# Substitutions in a minibinder against phosphopantothenoylcysteine decarboxylase

A surface that mixes greasy side chains, charges and exposed backbone asks several things of a binder at once. Hydrocarbon needs covering, while any polar group that loses its water needs a new partner. That is the problem at this site on phosphopantothenoylcysteine decarboxylase from Phaseoleae, where a helix bearing isoleucines, tyrosines and a glutamate lies beside a strand and a charged loop.

Target sequence: MDCSNPAITKAMSEGVRLHTVPRMPRILLAACGCIDALKFRLLCQEFSGWAKISVVFTKSSLRFIDTESLFPKGLNVYRSNSANELLQWADIMVIAPLSAHTLAKIVGGICDDLLTRIVQAWDRKKPFYVAPSMHLFMWKNPFTERHLKCIEEEHDITIITRKERGSMTVIEPQEDEDKGEECEIGAMVEPSEISYTVKIAHEIILTYYPC

The starting minibinder, 77 residues long: MATLTKKISGKEYEIEVPDEAKNAKRFFVLHIRDEDDDTVIFIPFLDEDDELHIVRAEFNEDGELLGSNHFKIKIKN

Structure prediction before any mutation:
Amino acid sequence: MDCSNPAITKAMSEGVRLHTVPRMPRILLAACGCIDALKFRLLCQEFSGWAKISVVFTKSSLRFIDTESLFPKGLNVYRSNSANELLQWADIMVIAPLSAHTLAKIVGGICDDLLTRIVQAWDRKKPFYVAPSMHLFMWKNPFTERHLKCIEEEHDITIITRKERGSMTVIEPQEDEDKGEECEIGAMVEPSEISYTVKIAHEIILTYYPC
Amino acid sequence: MATLTKKISGKEYEIEVPDEAKNAKRFFVLHIRDEDDDTVIFIPFLDEDDELHIVRAEFNEDGELLGSNHFKIKIKN
Repeated sequence: MDCSNPAITKAMSEGVRLHTVPRMPRILLAACGCIDALKFRLLCQEFSGWAKISVVFTKSSLRFIDTESLFPKGLNVYRSNSANELLQWADIMVIAPLSAHTLAKIVGGICDDLLTRIVQAWDRKKPFYVAPSMHLFMWKNPFTERHLKCIEEEHDITIITRKERGSMTVIEPQEDEDKGEECEIGAMVEPSEISYTVKIAHEIILTYYPC
Repeated sequence: MATLTKKISGKEYEIEVPDEAKNAKRFFVLHIRDEDDDTVIFIPFLDEDDELHIVRAEFNEDGELLGSNHFKIKIKN
């Protein structure tokens, strides 16, 4: 089959259909233990609309995730305790939320659980995304920026954040007007935006770098 | 910093893009999402070093910018 690509230059429209239709991509979704893990079910739902899903949890993430709710009607979610099986199965890895704790473990080369063993052995040619979720204090810590640079440069990990990295300017909630306002600077990108960003990148990669 | 002006469904949007877009090898198809009253525009482009950029800009119903993000994705490895 010749990969002639007549549609690559189509302008101004919705997604481009390739001349050859590849199989549905296989995405490994992982959650770390932070408050945004409450959104993990929605993340699975978003990705299930265009991909096959496998899931991995850190022990700490399970306080936020009702695993029974991950299998509502229509979700096709796969789970395995075998790092080798998941590594061979997955085309793309997404860690959302990524905690500061797990980030530090990745940087330090610690592989003491299923997720970090998978990260250690991940094929660098396969896309790997993280969506950090951290308290404001962790975002301000210079170690956090250094750790994010390390995974981006040395592991080819794409970081999905609400703001351009380098310096996070955070405005504390104003006590006079809104004492209960939560600071959203360190919050994870919304699941729909994570899914759509990964989907766009995947479609471009397929168009530009066919099998 | 550069600014792209795009007219979508009769409405004009101004979107800030990184300087790499000035010398982009190519732009890919824009992606537009309407969620309730907001419009989100994704601008994917390939820079001169073959790195994929995705600019995300969110606008309210009045066309005012609510926020933007820029993602850099390495393709060649």

All structures and changes in binding described here are computed, with no experiment to confirm them.

The binder initially lays its strands across the target helix, with Phe42, Pro44, Leu52 and Ile54 covering the stretch from target Tyr196 to Ile204. A script picks the substitutions, and each variant is built on and compared with the running best, which begins as the starting design.

## Lys74→Gly

Lys74→Gly is predicted to be tolerated, with binding about the same. The lysine, in a binder loop, forms a salt bridge with target Asp156. Glycine has no lasting contact, and the binder adopts a different pose, so this is an imperfect test of that bridge. The substitution is not kept.

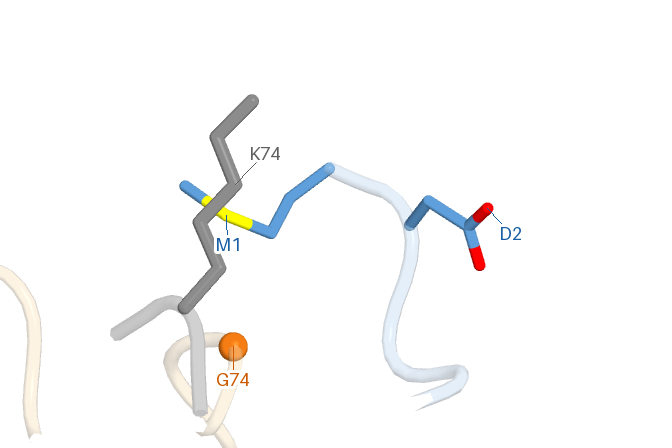
Lys74→Gly near target Met1 and Asp2, with the old binder overlaid on the new pose, the old side chain in gray, the new residue in orange and the target in blue. In every panel, a dashed line is a polar contact in that particular model; the description keeps to bonds found in a majority of the models.

## Arg33→Lys

Predicted binding is essentially unchanged by Arg33→Lys. From its strand, the arginine pairs with target Glu193, hydrogen-bonds to the Ser192 backbone and rests against Tyr196. The shorter lysine retains the charge but none of these contacts, and the binder sits differently. Arg33 stays.

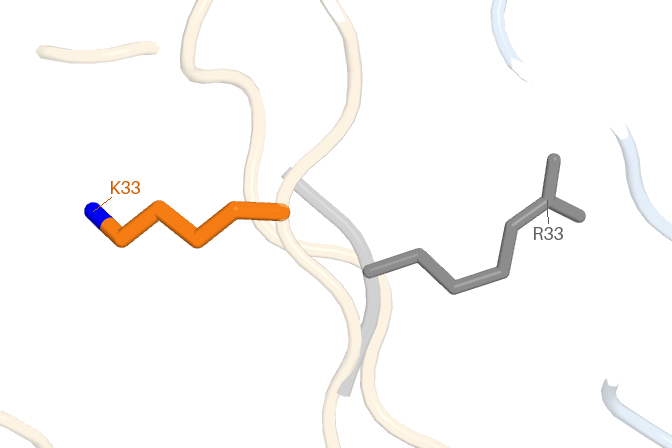
Arg33→Lys, with the old binder overlaid on the new pose and no target residue near enough to draw.

## Phe42→Leu

With Phe42→Leu, the design is predicted to bind far worse. The phenylalanine projects from a strand onto target Tyr196 and Ile200, whereas the leucine variant cannot be placed reliably. Leucine is also hydrophobic, so the broad aromatic face is probably what suits this patch. The running best keeps its ring.

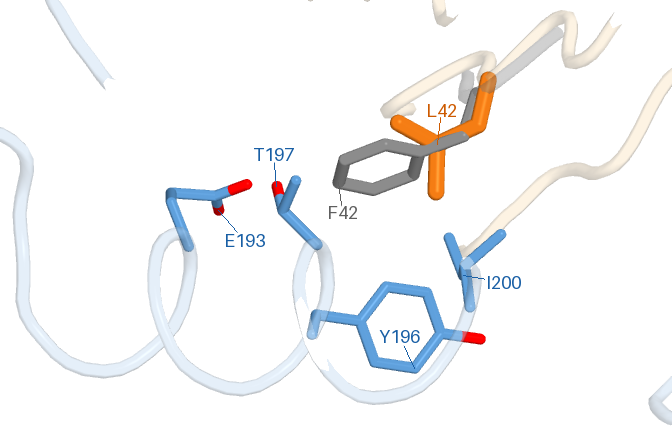
Phe42→Leu overlaid on the earlier pose, beside target Glu193, Tyr196, Thr197 and Ile200.

## Ile54→Thr and Asn69→Leu

Together, Ile54→Thr and Asn69→Leu are predicted to be damaging. Both positions lie in strands: Ile54 covers target Ile200 and Ala201, while Asn69 hydrogen-bonds to the target backbone from Thr161 to Lys163. The variant, whose pose is uncertain, brings a hydroxyl to a greasy patch and removes an amide from a polar one. Either could be responsible, and neither is kept.

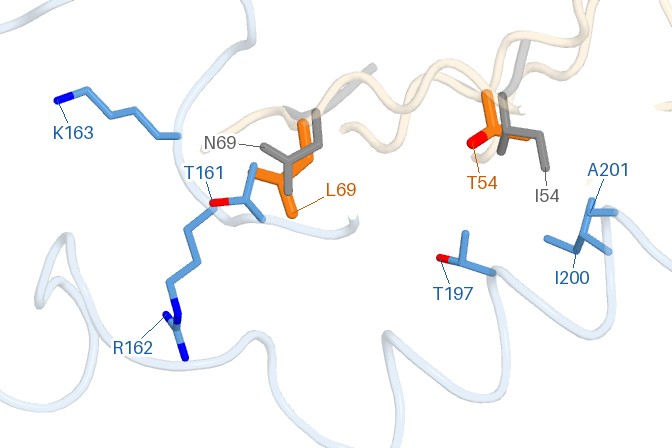
Asn69→Leu and Ile54→Thr with target Thr161, Arg162, Lys163, Thr197, Ile200 and Ala201.

## Pro44→Arg

The Pro44→Arg variant is predicted to bind worse. This strand proline nestles against target Ile200 and Ile204, and no dependable arrangement emerges with arginine. A long, charged side chain seems a poor match for a close hydrocarbon contact, and the running best is unchanged.

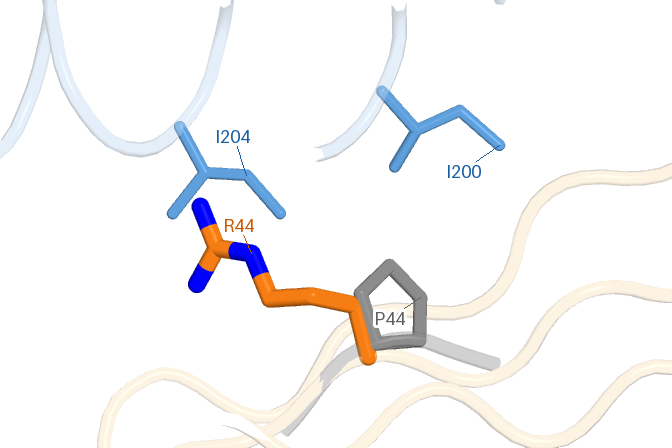
Pro44→Arg overlaid on the earlier pose, facing target Ile200 and Ile204.

## Leu30→Asp

Leu30→Asp makes little difference to predicted binding. The loop leucine has no regular partner, but aspartate touches and hydrogen-bonds to target Tyr196. As the pose shifts, binder Arg26 reaches target Tyr208 and binder Ile32 meets target Glu193, while binder His31 lets go of target Tyr196 and Ile200. Gains and losses may cancel, and the variant is set aside.

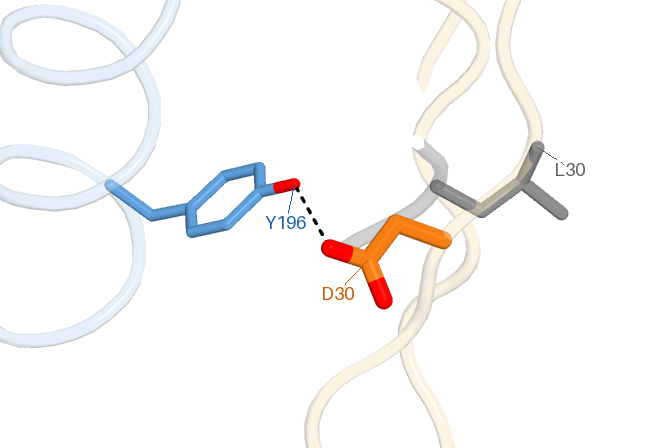
Leu30→Asp beside target Tyr196, with the old binder overlaid on the new pose.

## Leu46→Lys and Arg56→Pro

Combining Leu46→Lys with Arg56→Pro is predicted to be severely damaging. Leu46 normally leans on target Tyr208, and Arg56 forms a salt bridge with target Glu193. The variant has no trustworthy pose and is dropped. Proline removes a charge and may distort its strand, while lysine adds charge at a hydrophobic contact, but their effects cannot be separated.

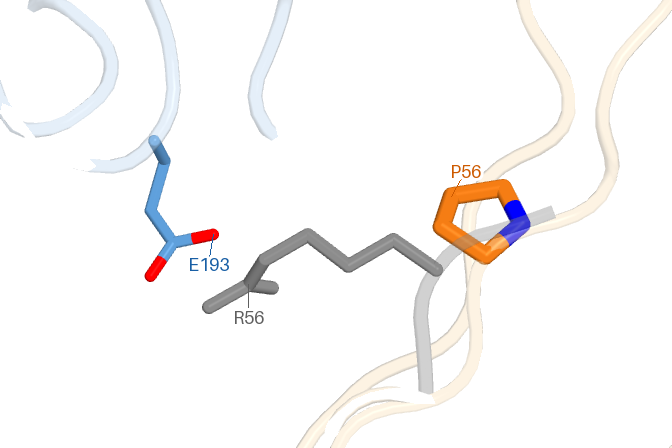
Arg56→Pro overlaid on the earlier pose, next to target Glu193.

## Leu46→Ile

Leu46→Ile is predicted to be tolerated, without a clear benefit. Isoleucine preserves the contact with target Tyr208 and adds Tyr209. Elsewhere, binder Phe71 picks up target Ile159, and binder Ile75 meets target Ile205. A similar hydrophobe apparently serves equally well here, and the extra contacts do not displace the running best.

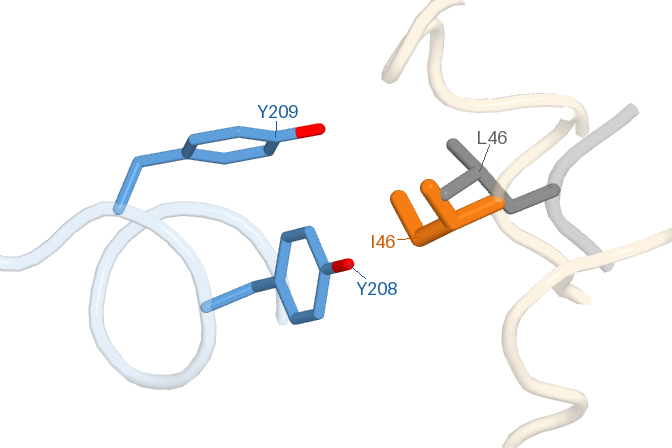
Leu46→Ile with target Tyr208 and Tyr209.

## Phe28→Trp and Arg56→His

Far worse binding is predicted for Phe28→Trp with Arg56→His. In the running best, the loop residue Phe28 lies against target Ile204 and Arg56 pairs with target Glu193; the variant's placement is unresolved. Tryptophan may be too bulky, and histidine is shorter than arginine and mostly neutral. Both are discarded. Suspicion again falls on losing Arg56, though the companion substitution prevents a verdict.

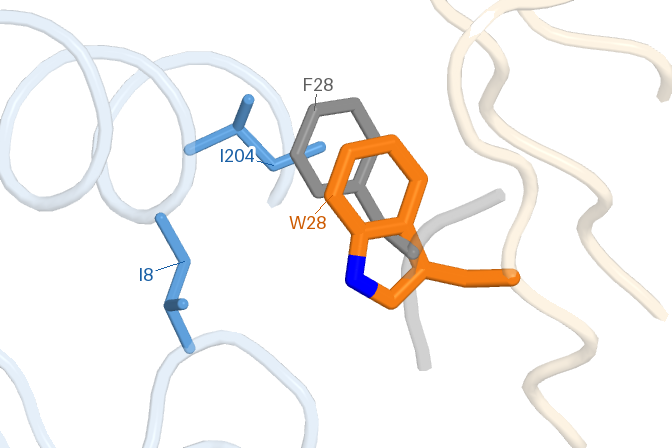
Phe28→Trp overlaid on the earlier pose, near target Ile8 and Ile204.

## Phe42→Gly and Asp50→Arg

The pair Phe42→Gly and Asp50→Arg is predicted to be highly damaging. Glycine deletes the ring covering target Tyr196 and Ile200, whereas the strand residue Asp50 only grazes target Tyr208 to begin with. No convincing complex results, and the pair is rejected. Given the leucine result at position 42, losing the ring could be explanation enough.

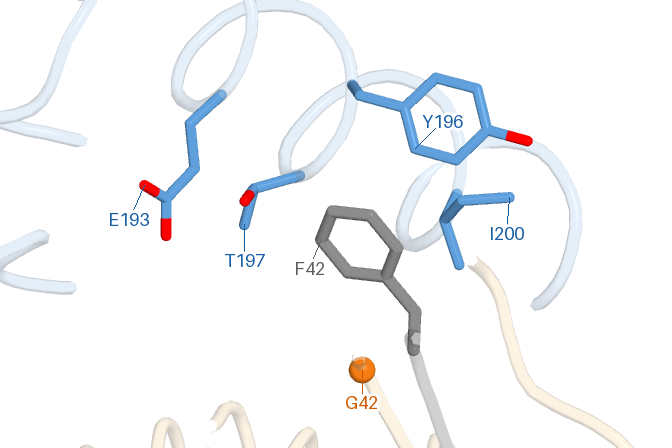
Phe42→Gly with target Glu193, Tyr196, Thr197 and Ile200.

## Phe42→Leu and Leu46→Val

When Phe42→Leu comes with Leu46→Val, the design is predicted to bind worse. Both substitutions shrink side chains that touch the target helix, one at Tyr196 and Ile200 and the other at Tyr208. The outcome fits a need for Phe42, but without a reliable pose, valine's role is unclear. The starting design remains the running best.

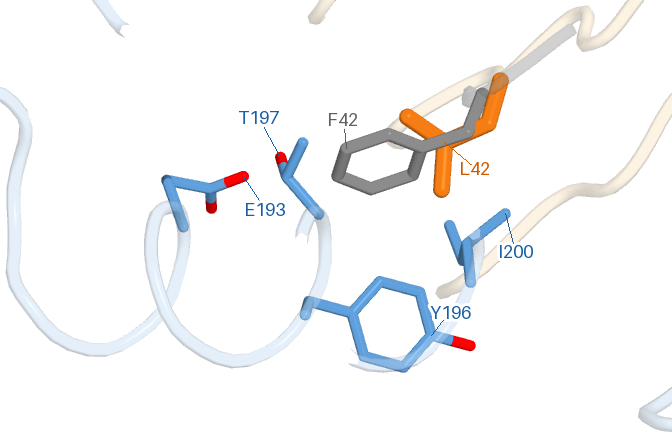
Phe42→Leu on the earlier pose, among target Glu193, Tyr196, Thr197 and Ile200.

## Arg26→Gly and Arg33→Lys

Arg26→Gly plus Arg33→Lys leaves predicted binding about level. Strand position 26 gives up target Ile8, and position 33 again loses target Ser192, Glu193 and Tyr196. The pose shifts, redistributing hydrophobic contacts, breaking binder His31's hydrogen bond to target Tyr196 and separating binder Glu35 from the like-charged target Glu193. That relief may offset some losses. Neither substitution goes forward.

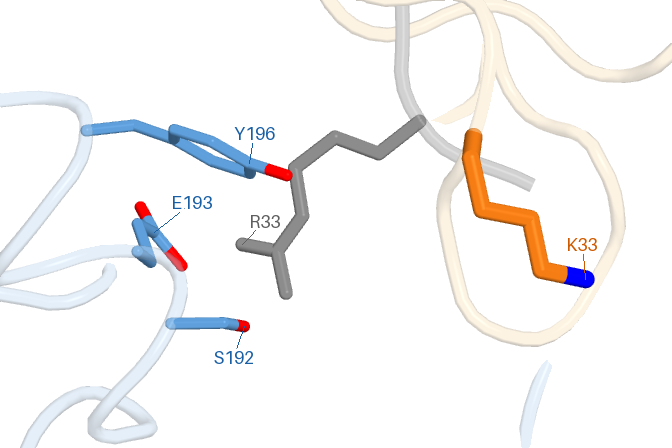
Arg33→Lys with target Ser192, Glu193 and Tyr196.

## Phe71→Ile

Phe71→Ile is predicted to be advantageous. The ring contacts target Ile160 and Thr197, while isoleucine touches Thr158 and Thr197. Next door, binder His70 gains backbone and side-chain hydrogen bonds to target Glu164, and binder Arg26 settles against target Tyr208. A smaller, β-branched residue suits a strand and may let this one align better with the target. This variant becomes the running best.

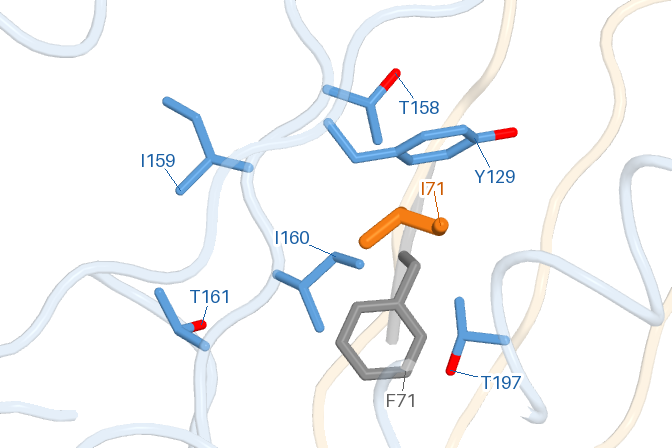
Phe71→Ile with target Tyr129, Thr158, Ile159, Ile160, Thr161 and Thr197.

## Val40→His

Val40→His gives a design predicted to bind far worse. In the running best, this strand valine sits against target Glu193. With histidine, the binder takes another pose in which the residue merely brushes target Tyr209. The larger, polar ring may not fit the original space, and valine is retained.

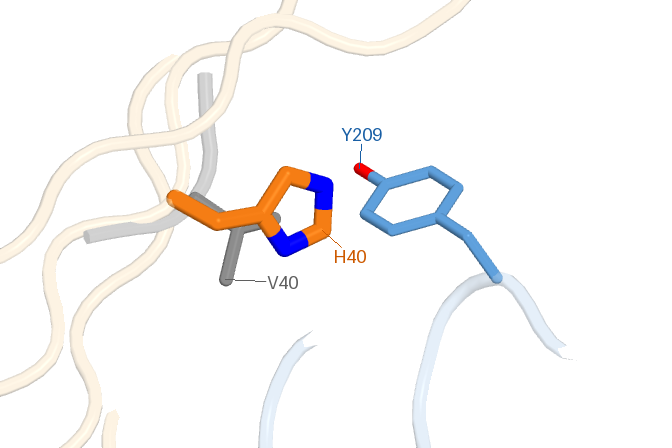
Val40→His near target Tyr209, with the old binder overlaid on the new pose.

## Pro44→Val

Pro44→Val is predicted to be damaging. Where proline fits against target Ile200 and Ile204, valine only skims them from a changed pose. Being small and nonpolar seems insufficient, which points to proline's ring shape or its backbone constraint. Pro44 stays.

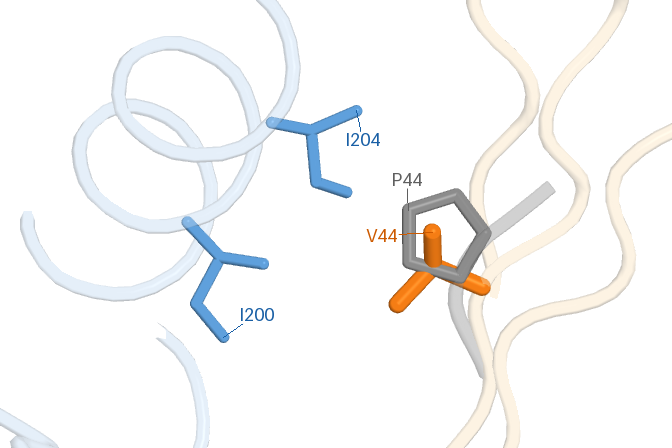
Pro44→Val beside target Ile200 and Ile204, with the old binder overlaid on the new pose.

## Glu58→Lys and Asn69→His

With Glu58→Lys and Asn69→His, the design is predicted to bind far better. At strand position 58, a negative charge near target Glu193 gives way to a salt bridge, although the lysine also approaches the positive target Arg162. His69 preserves the asparagine's hydrogen bonds to target Thr161 and its contacts with Lys163 and Glu164, and adds packing against Ile160 and Thr161.

Meanwhile, target Thr197 trades binder Ile71 for Phe42, and binder His70 loses its side-chain bond to target Glu164. Better charge pairing and broader packing are both plausible causes, so neither substitution gets sole credit. Both join Ile71 in the running best.

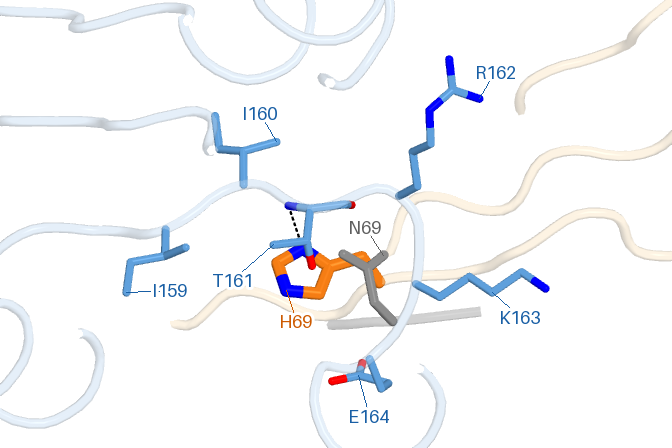
Asn69→His along the target stretch from Ile159 to Glu164.

## Asp50→Leu

Better binding is predicted for Asp50→Leu. Both the old and new side chains make only glancing contact with target Tyr209, so the contacts do not explain the gain. Removing a charge near the hydrophobic end of the target helix might help. Leu50 is carried forward.

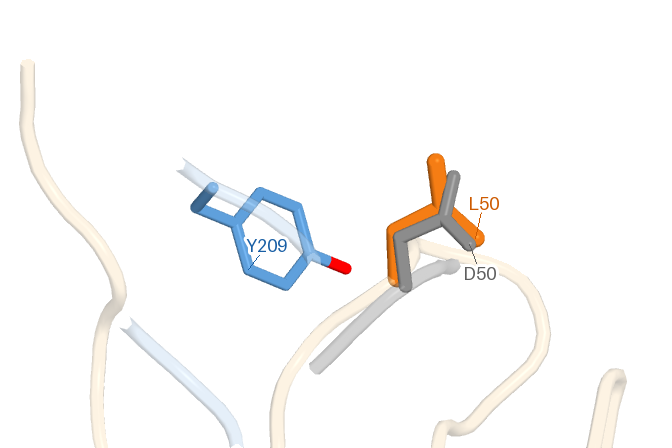
Asp50→Leu beside target Tyr209.

## Pro44→Phe

Pro44→Phe is predicted to be strongly damaging. Proline still rests on target Ile200 and Ile204 in the running best, but the phenylalanine variant has no credible docking arrangement. As with arginine and valine, the loss of proline's particular geometry is a likely cause, perhaps compounded here by bulk. The substitution is rejected.

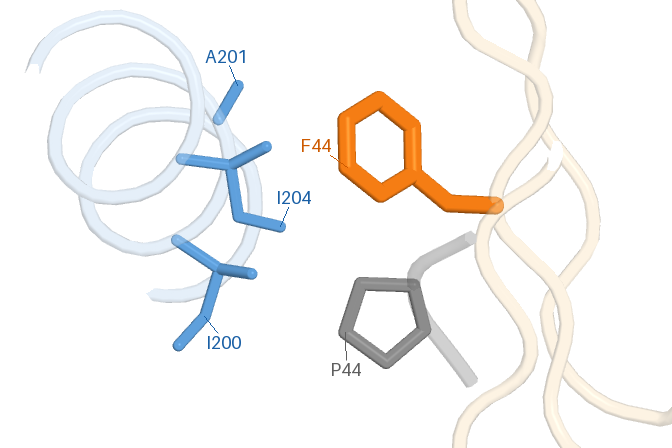
Pro44→Phe with target Ile200, Ala201 and Ile204.

## The final design and what the target wants

The overall best carries Asp50→Leu, Glu58→Lys, Asn69→His and Phe71→Ile. It is predicted to bind far better than the start, and its interface is modelled with confidence.

Final sequence: MATLTKKISGKEYEIEVPDEAKNAKRFFVLHIRDEDDDTVIFIPFLDEDLELHIVRAKFNEDGELLGSHHIKIKIKN

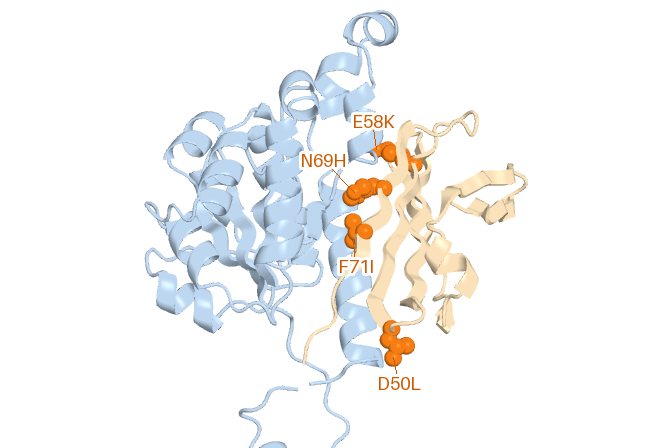
The whole final complex, with the target pale blue, the binder pale orange and the side chains that differ from the start as orange spheres.

The predictions favor a closely fitted hydrophobic center over target Tyr196, Ile200, Ala201 and Ile204. That means an aromatic ring at binder position 42 and proline at 44, supported by the aliphatic Leu52 and Ile54. Toward the rim, leucine or isoleucine serves at 46, and leucine is preferred to aspartate at 50.

Around target Glu193, the favored design offers positive charge through Arg56 and Lys58, beside a compact Val40. Along target Thr158 to Glu164, it offers a branched Ile71 and a hydrogen-bonding His69. The evidence for binder positions 54, 56, 58 and 69 comes from paired substitutions, and that for Leu52 from contacts alone, so those preferences are less certain.

The salt bridges from binder Arg33 and Lys74 appear dispensable. What the predictions advise against is shrinking Phe42, replacing Pro44, putting a bulky polar ring at 40 and, more tentatively, giving up Arg56.